Designing a minibinder for a carboxypeptidase regulatory-like domain

The target is Carboxypeptidase regulatory-like domain-containing protein.

Target sequence: MKLWQHMMGVAVLVGVSLPVWAAQGHSQEAEILRQGVSATQQLRGAPVRYRLPIEEEGMIVVSSEHLASDSSQSMSIEGRLYSPAGQLVASDADNNGHFLLEEPVTPGNYELEVRGSVLGSANENSGRYSLHVGFE

Starting binder sequence: GPPSFTAETMLELLRNPRFYRQFEERFGGEMAEQALLFLEYYLKYGKDPEIYLLIKRLIRRQYRAFAA

Computed backbone of the complex, before any changes:
């Protein structure tokens, strides 16, 4: 247990920062992602797309959080980041519901595409997630 | 290198002696040991995703240098 507290401290020392959000989240029909934590989202039968407007050059960091109970290791989720020109510039997939993208970006309207599935789930909450957006 | 950085593929990277040494040099020996222990914990329990994502971020950064 104390092990993880030391890792958080070490991360700060090596210059890794977690985003400090002040942006508002959006519902499952969100068209735009802002810096911060999104409203609750739901995996669907098709990929879900989000607009990610970038105003300055920098590093974008996007991660997902699986919102189901502690027994929710069954979510397979993938995030794909597309440039304003439509080129795939970053992707990540995770079988425990936590993808992470870290990508240098320039000003423009990027697009995030999220897709996934829940293995063996029978309840409607198993496909719920949020997105964490940071800009550095 | 792997197209995705799951707990299993990240463990494989940390178990590679060259990668581990570079990771240790960059982020410290305590972080390297704790990353191994945490990823084994995460594979078993799937808990503490904030720490998981922190470790994934560090491994992805080092992998860019390692694979270059």

All structures and binding effects described here are computed predictions, not measurements.

What does K44R, in the binder's third helix, do? Predicted binding is essentially unchanged. Neither lysine nor arginine keeps a steady contact with the target, and the positive charge is preserved, which probably explains the indifference. The starting sequence remains the best design so far, and each variant builds on it until one does better.

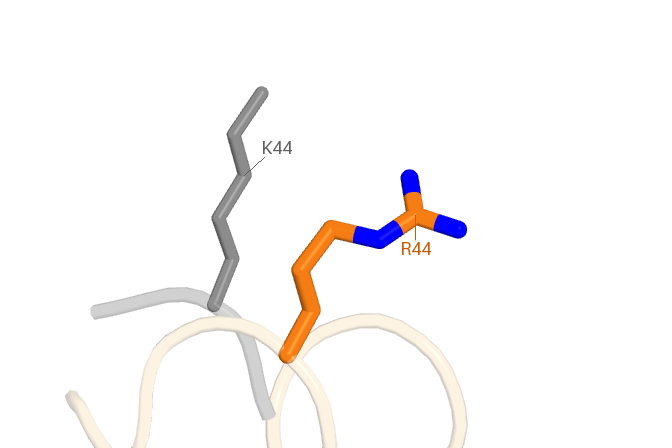
K44R has no target residue near enough to draw; in the close-ups, old side chains are gray, new ones orange and target residues blue. Dashes in these pictures mark polar contacts in a single prediction; the text follows the consensus of the predictions, so the two can differ.

How does the same exchange fare in the fourth helix, as K56R? Predicted binding is greatly reduced. The binder's K56 forms salt bridges with the target's D92 and D94, hydrogen bonds to the backbone of its H98 and lies against its L100. With arginine, the model cannot place the binder reliably. The charge survives, so the site may need lysine's compact tip.

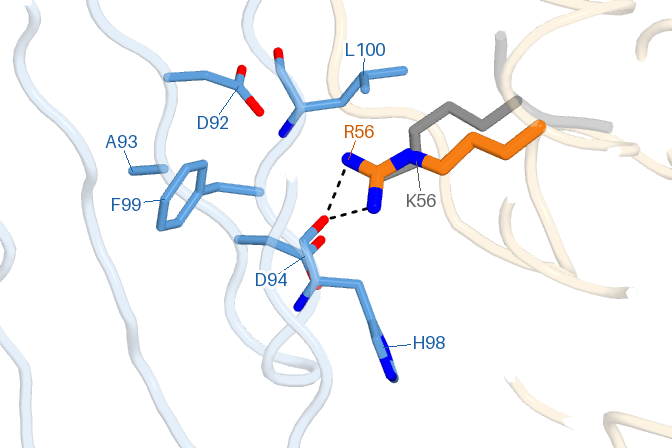
K56R beside target residues D92, D94, H98 and L100.

What happens one position along, with R57W? The variant is far less likely to bind, by the model. The binder's R57 rests against the target's L100 and E102 and forms salt bridges with its E102 and E136. Tryptophan offers nonpolar surface but no charge for the glutamates, a plausible reason why no dependable complex emerges.

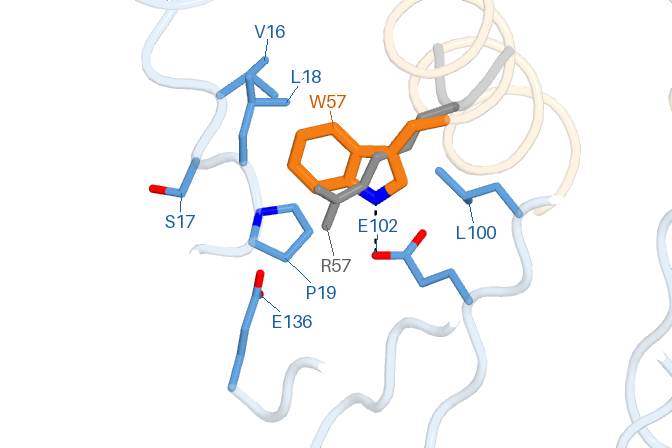
R57W with target residues including L100, E102 and E136.

What is the effect of F5K, in the loop near the binder's N-terminus? Predicted binding is reduced, and the binder's placement becomes uncertain. F5 hydrogen bonds to the target's D92 through its own backbone, which lysine could also do, so that contact does not explain the loss.

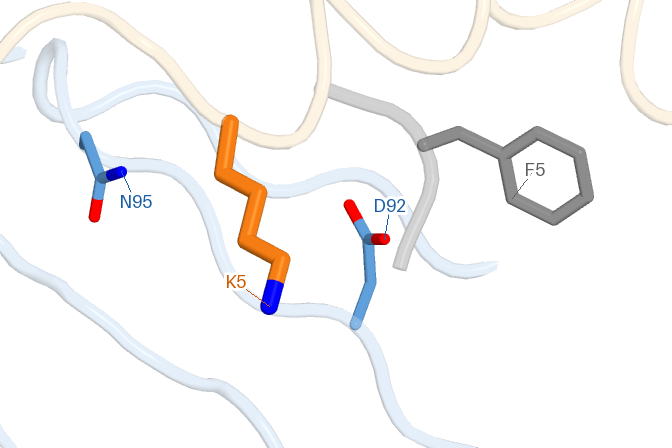
F5K, overlaid on the earlier design's pose, near target D92 and N95.

Does Y42T, in the third helix, make a difference? The modelled interface deteriorates. The binder's Y42 lies against the target's N96 and hydrogen bonds to its H98, whereas the variant has no well-defined position. Threonine keeps a hydroxyl group but holds it close to the backbone, probably too close to reach the same partners.

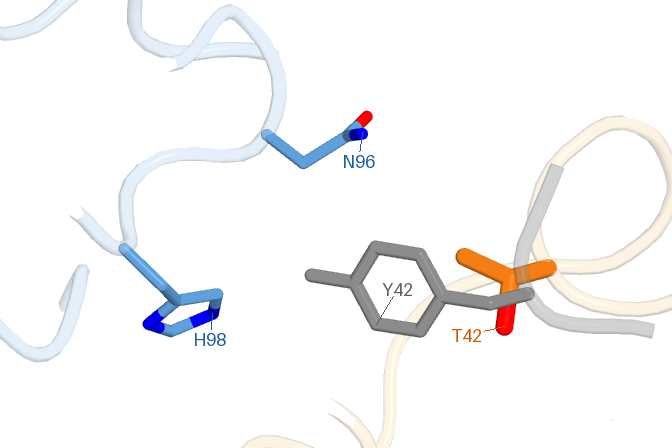
Y42T next to target N96 and H98.

What about its neighbour, with Y41F? Predicted binding falls sharply, leaving no trustworthy arrangement of the two chains. The binder's Y41 sits against the target's W4. Phenylalanine keeps the ring and lacks only the hydroxyl, so this packing contact offers no clear explanation.

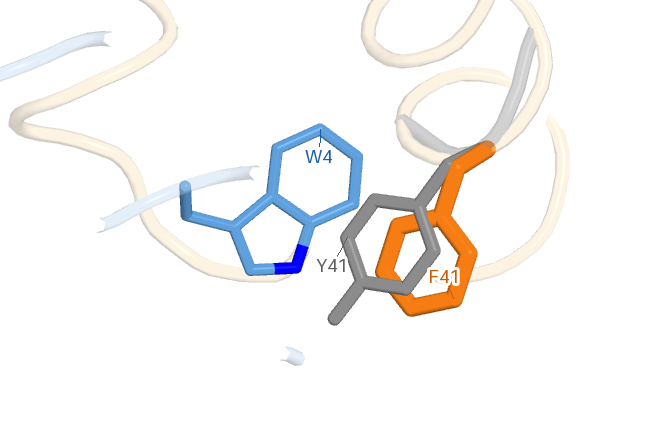
Y41F, superimposed on the earlier pose, with target W4.

How does the design respond to G46L, in the loop between the third and fourth helices? It is less likely to bind, by the model, which finds no convincing fit. The binder's G46 has no stable target contact to lose. Glycine allows backbone turns that other residues resist, so the cost may lie in the loop's shape.

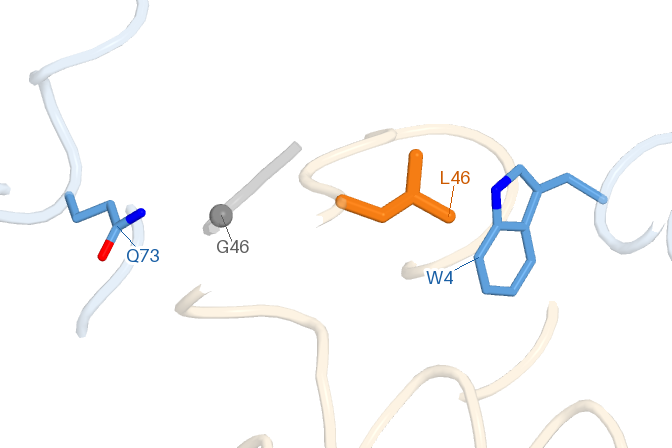
G46L, laid onto the earlier pose, with target W4 and Q73.

What comes of pairing loop mutations in S4N+G46R? Predicted binding is much reduced. The binder's S4 only grazes the target's D92 and A93, and the variant cannot be placed with confidence. Losing G46 may again matter, but this pair does not separate the effects of its mutations.

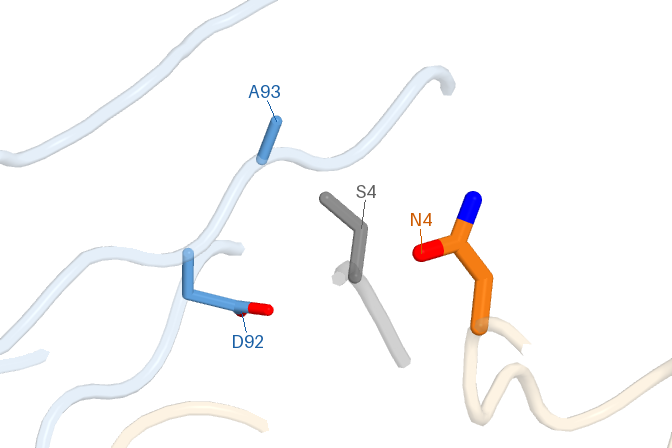
S4N from the paired variant, overlaid on the earlier pose, near target D92 and A93.

What does P49G do, early in the fourth helix? The modelled interface improves greatly. Proline rests against the target's H98, while glycine hardly reaches it, and the binder shifts. Binder Y42 gains a hydrogen bond and packing with target D94, and binder R57 gains contact with target V61. In exchange, binder Y52 lets go of target D94, and binder F5 loses its backbone hydrogen bond to target D92.

Removing the rigid proline ring may let the helices settle into a more favorable position, even at the price of some contacts. This variant becomes the best design so far, and P49G is carried forward.

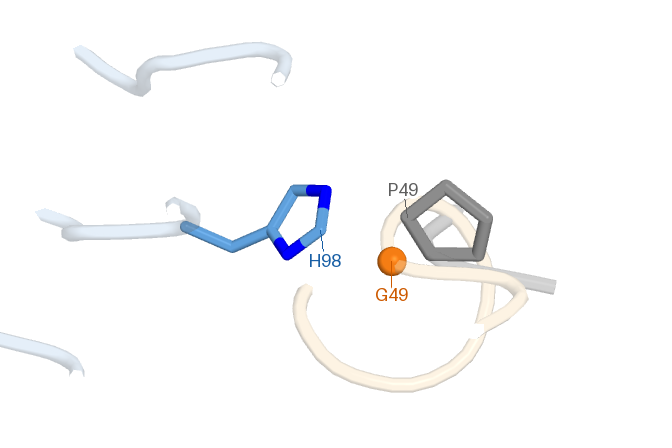
P49G beside target H98.

What if that position changes again, with G49Q? Predicted binding drops steeply. Glutamine leans on the target's H98, as proline does, and the earlier pattern returns: binder F5 and Y52 recover their old contacts, while binder Y42 and R57 lose their new ones. This suggests that a side chain here holds the binder in a less favorable arrangement. Glycine stays.

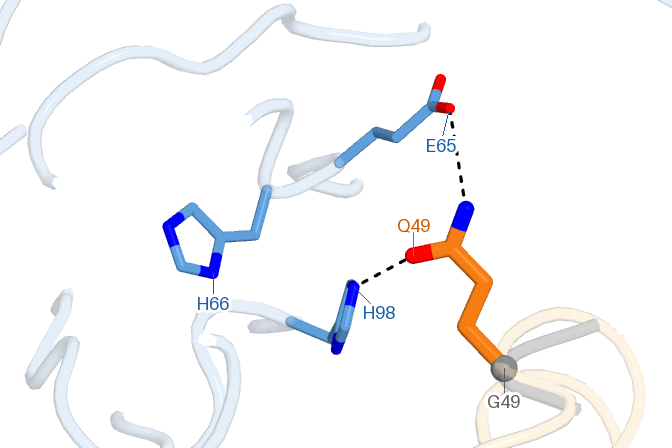
G49Q, with the old binder laid onto the new pose, near target E65, H66 and H98.

How does F5V+R60G, spanning the N-terminal loop and the fourth helix, turn out? By the model, binding is far less likely, with no reliable placement. In the best design so far, binder F5 only brushes target D92, and binder R60 forms a salt bridge with target E102 instead of its original partner, D92. Glycine removes that charge and may loosen the helix, though a contribution from F5V cannot be excluded.

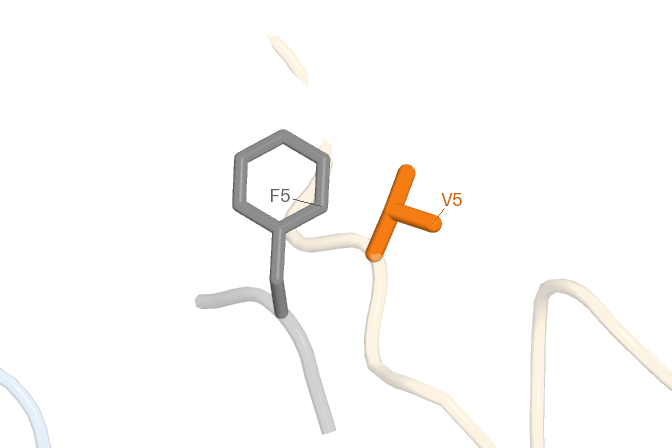
F5V, overlaid on the earlier pose, with no target residue close enough to show.

What follows from R57L, in the fourth helix? The modelled interface deteriorates severely, and the binding geometry is unresolved. The binder's R57 now lies along the target's V61, L100 and E102 while pairing with its E102 and E136. Leucine might suit the nonpolar part of this patch, but it cannot form salt bridges.

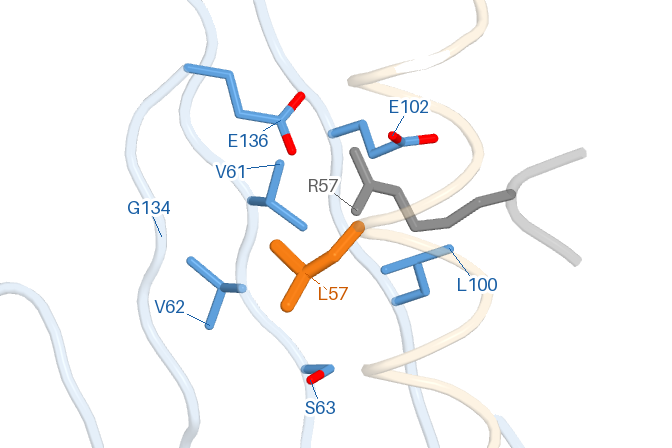
R57L, superimposed on the earlier pose, among target V61, L100, E102 and E136.

And what of an aromatic ring there, with R57F? Predicted binding is again greatly reduced, with no credible complex. Like tryptophan and leucine, phenylalanine offers no charge to the target's E102 and E136. Together, these variants suggest that the site favors arginine's combination of a nonpolar stem and a positive tip.

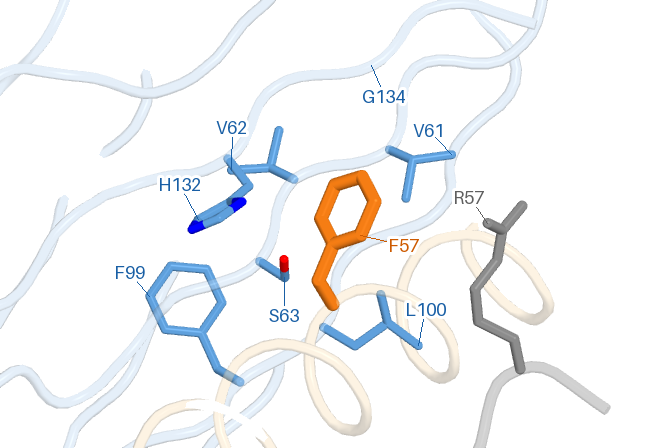
R57F, laid onto the earlier pose, near target V61, S63, F99 and L100.

What does G49Q+L53Y, both in the fourth helix, produce? A variant much less likely to bind, by the model. Binder L53 contacts only target H98 in the best design so far; tyrosine also reaches the target's S63 and L100 and hydrogen bonds to the backbone of its S64. Binder Q49 presses against target H98, and the binder shifts. Its P2 meets target L88 and A90, and its F5 regains the backbone bond to target D92, but its R60 loses the salt bridge to target E102.

Added contacts thus need not improve a prediction. G49Q is very costly alone, so this result says little about tyrosine by itself.

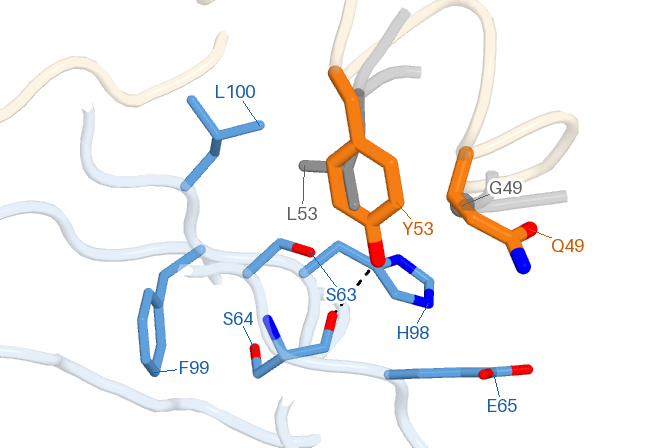
G49Q+L53Y with target S63, S64, H98 and L100.

Does Y52N, also in the fourth helix, change the picture? Predicted binding is strongly reduced. The binder's Y52 lies against the target's H98, and with asparagine the model settles on no clear orientation. A short polar amide probably cannot replace the broad surface of the ring.

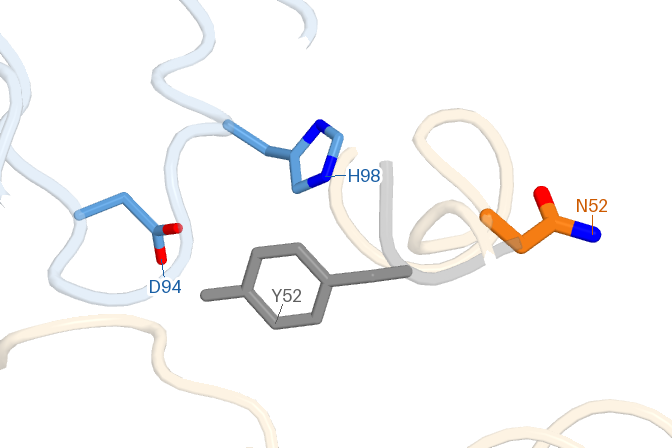
Y52N near target D94 and H98.

What happens next door with L53E? The modelled interface deteriorates badly, leaving the binder's position in doubt. Leucine provides a nonpolar contact with the target's H98. Glutamate would bring a charge that is costly to bury, on a target face already rich in acidic residues, and either feature could account for the result.

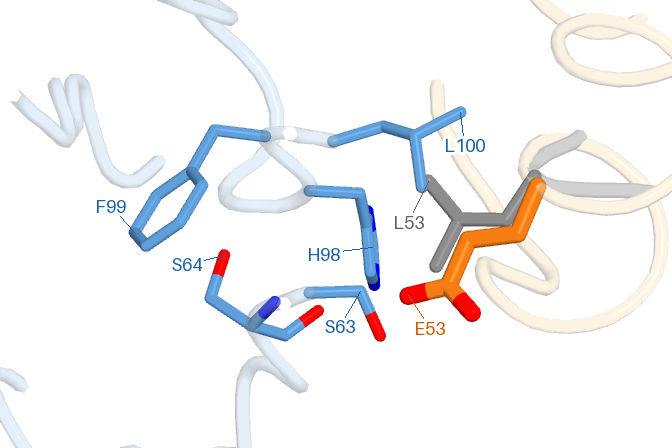
L53E, overlaid on the earlier pose, by target S63, H98 and L100.

How does a branched side chain fare at binder position 52, with Y52T? Binding becomes far less likely in the model, and no secure fit appears. Threonine, like asparagine, is much smaller than the tyrosine that meets the target's H98. Both results point to a need for the ring's size or shape.

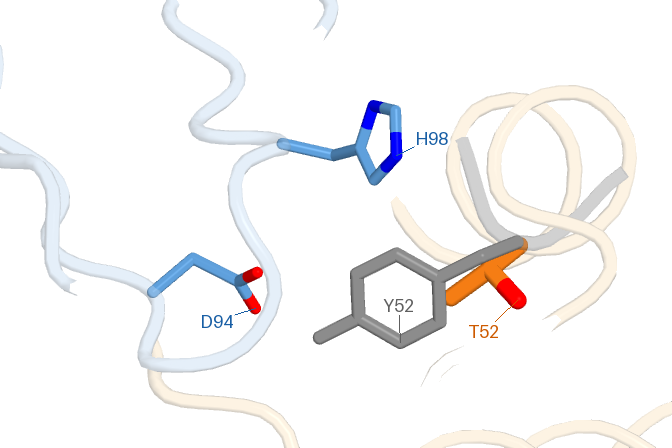
Y52T beside target D94 and H98.

What is the effect of L43R+R60K, in the third and fourth helices? Predicted binding declines heavily, and the complex is poorly defined. Binder L43 has no lasting target contact, while binder R60 pairs with target E102, as lysine could in principle. Arginine at position 43 may disturb the binder's own fold, or lysine may fit less well; the pair cannot tell these apart.

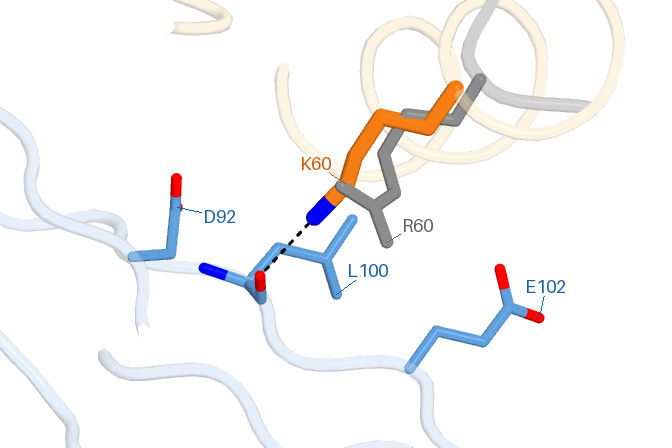
R60K from the paired variant, with target D92, L100 and E102.

What does L53I+R60L do within the fourth helix? Predicted binding is improved. The binder shifts, and its I53 contacts the target's S63 and L100 as well as H98, leucine's only partner. Binder L60 gives up arginine's salt bridge and merely skims the target's L100 and E102, while binder R64 gains a salt bridge with E102.

Isoleucine may fill its patch better while R64 compensates for the lost charge pair, but neither mutation can be credited alone. Both are kept.

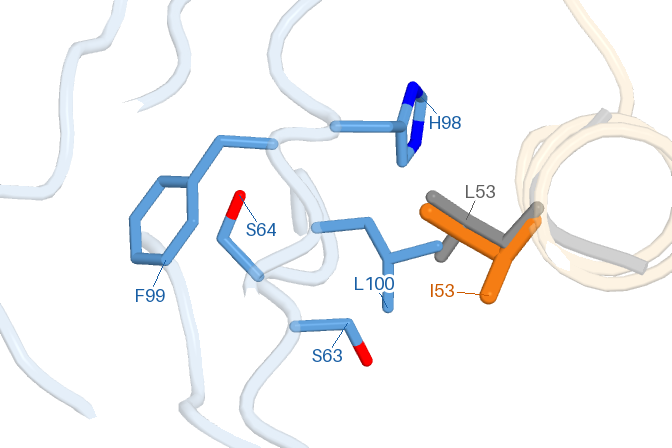
L53I from the paired variant, among target S63, H98 and L100.

The best design overall is P49G+L53I+R60L. It is far more likely to bind than the starting design, by the model, and its interface is predicted with confidence.

Final binder sequence: GPPSFTAETMLELLRNPRFYRQFEERFGGEMAEQALLFLEYYLKYGKDGEIYILIKRLILRQYRAFAA

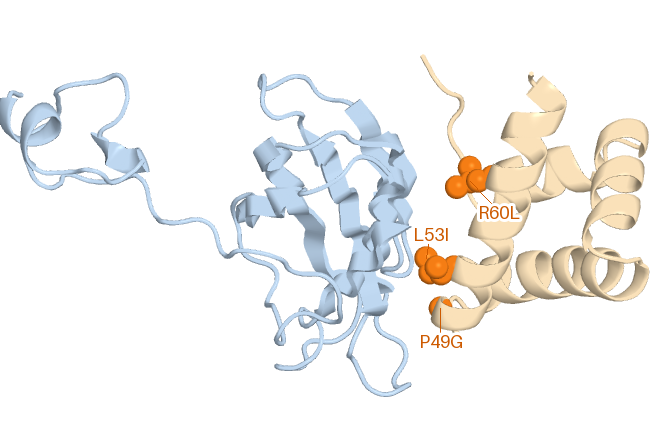
The whole final complex, with the target pale blue, the binder pale orange and the side chains that differ from the start as orange spheres.

For this target, the predictions favor a helix that covers the patch around the target's H98 and L100 and presents positive side chains to the surrounding acids. Binder K56 pairs with target D92, binder R57 with target E102 and E136, and binder R64 with target E102, to whose backbone it also hydrogen bonds. K56 and R57 both lie against target L100 as well. Lysine is preferred to arginine at binder position 56, and arginine to each hydrophobic replacement tried at 57.

The predictions also favor tyrosine at binder position 42, hydrogen bonding to target D94 and H98, and at position 52, against target H98. Binder position 53 suits a branched nonpolar residue, with isoleucine doing best when accompanied by L60, and position 49 suits glycine over proline or glutamine. They argue against short polar replacements for those tyrosines and against a negative charge at 53. They also counsel keeping the binder's F5, Y41 and G46: these lie outside the final modelled interface, yet changing them in the starting design reduces predicted binding.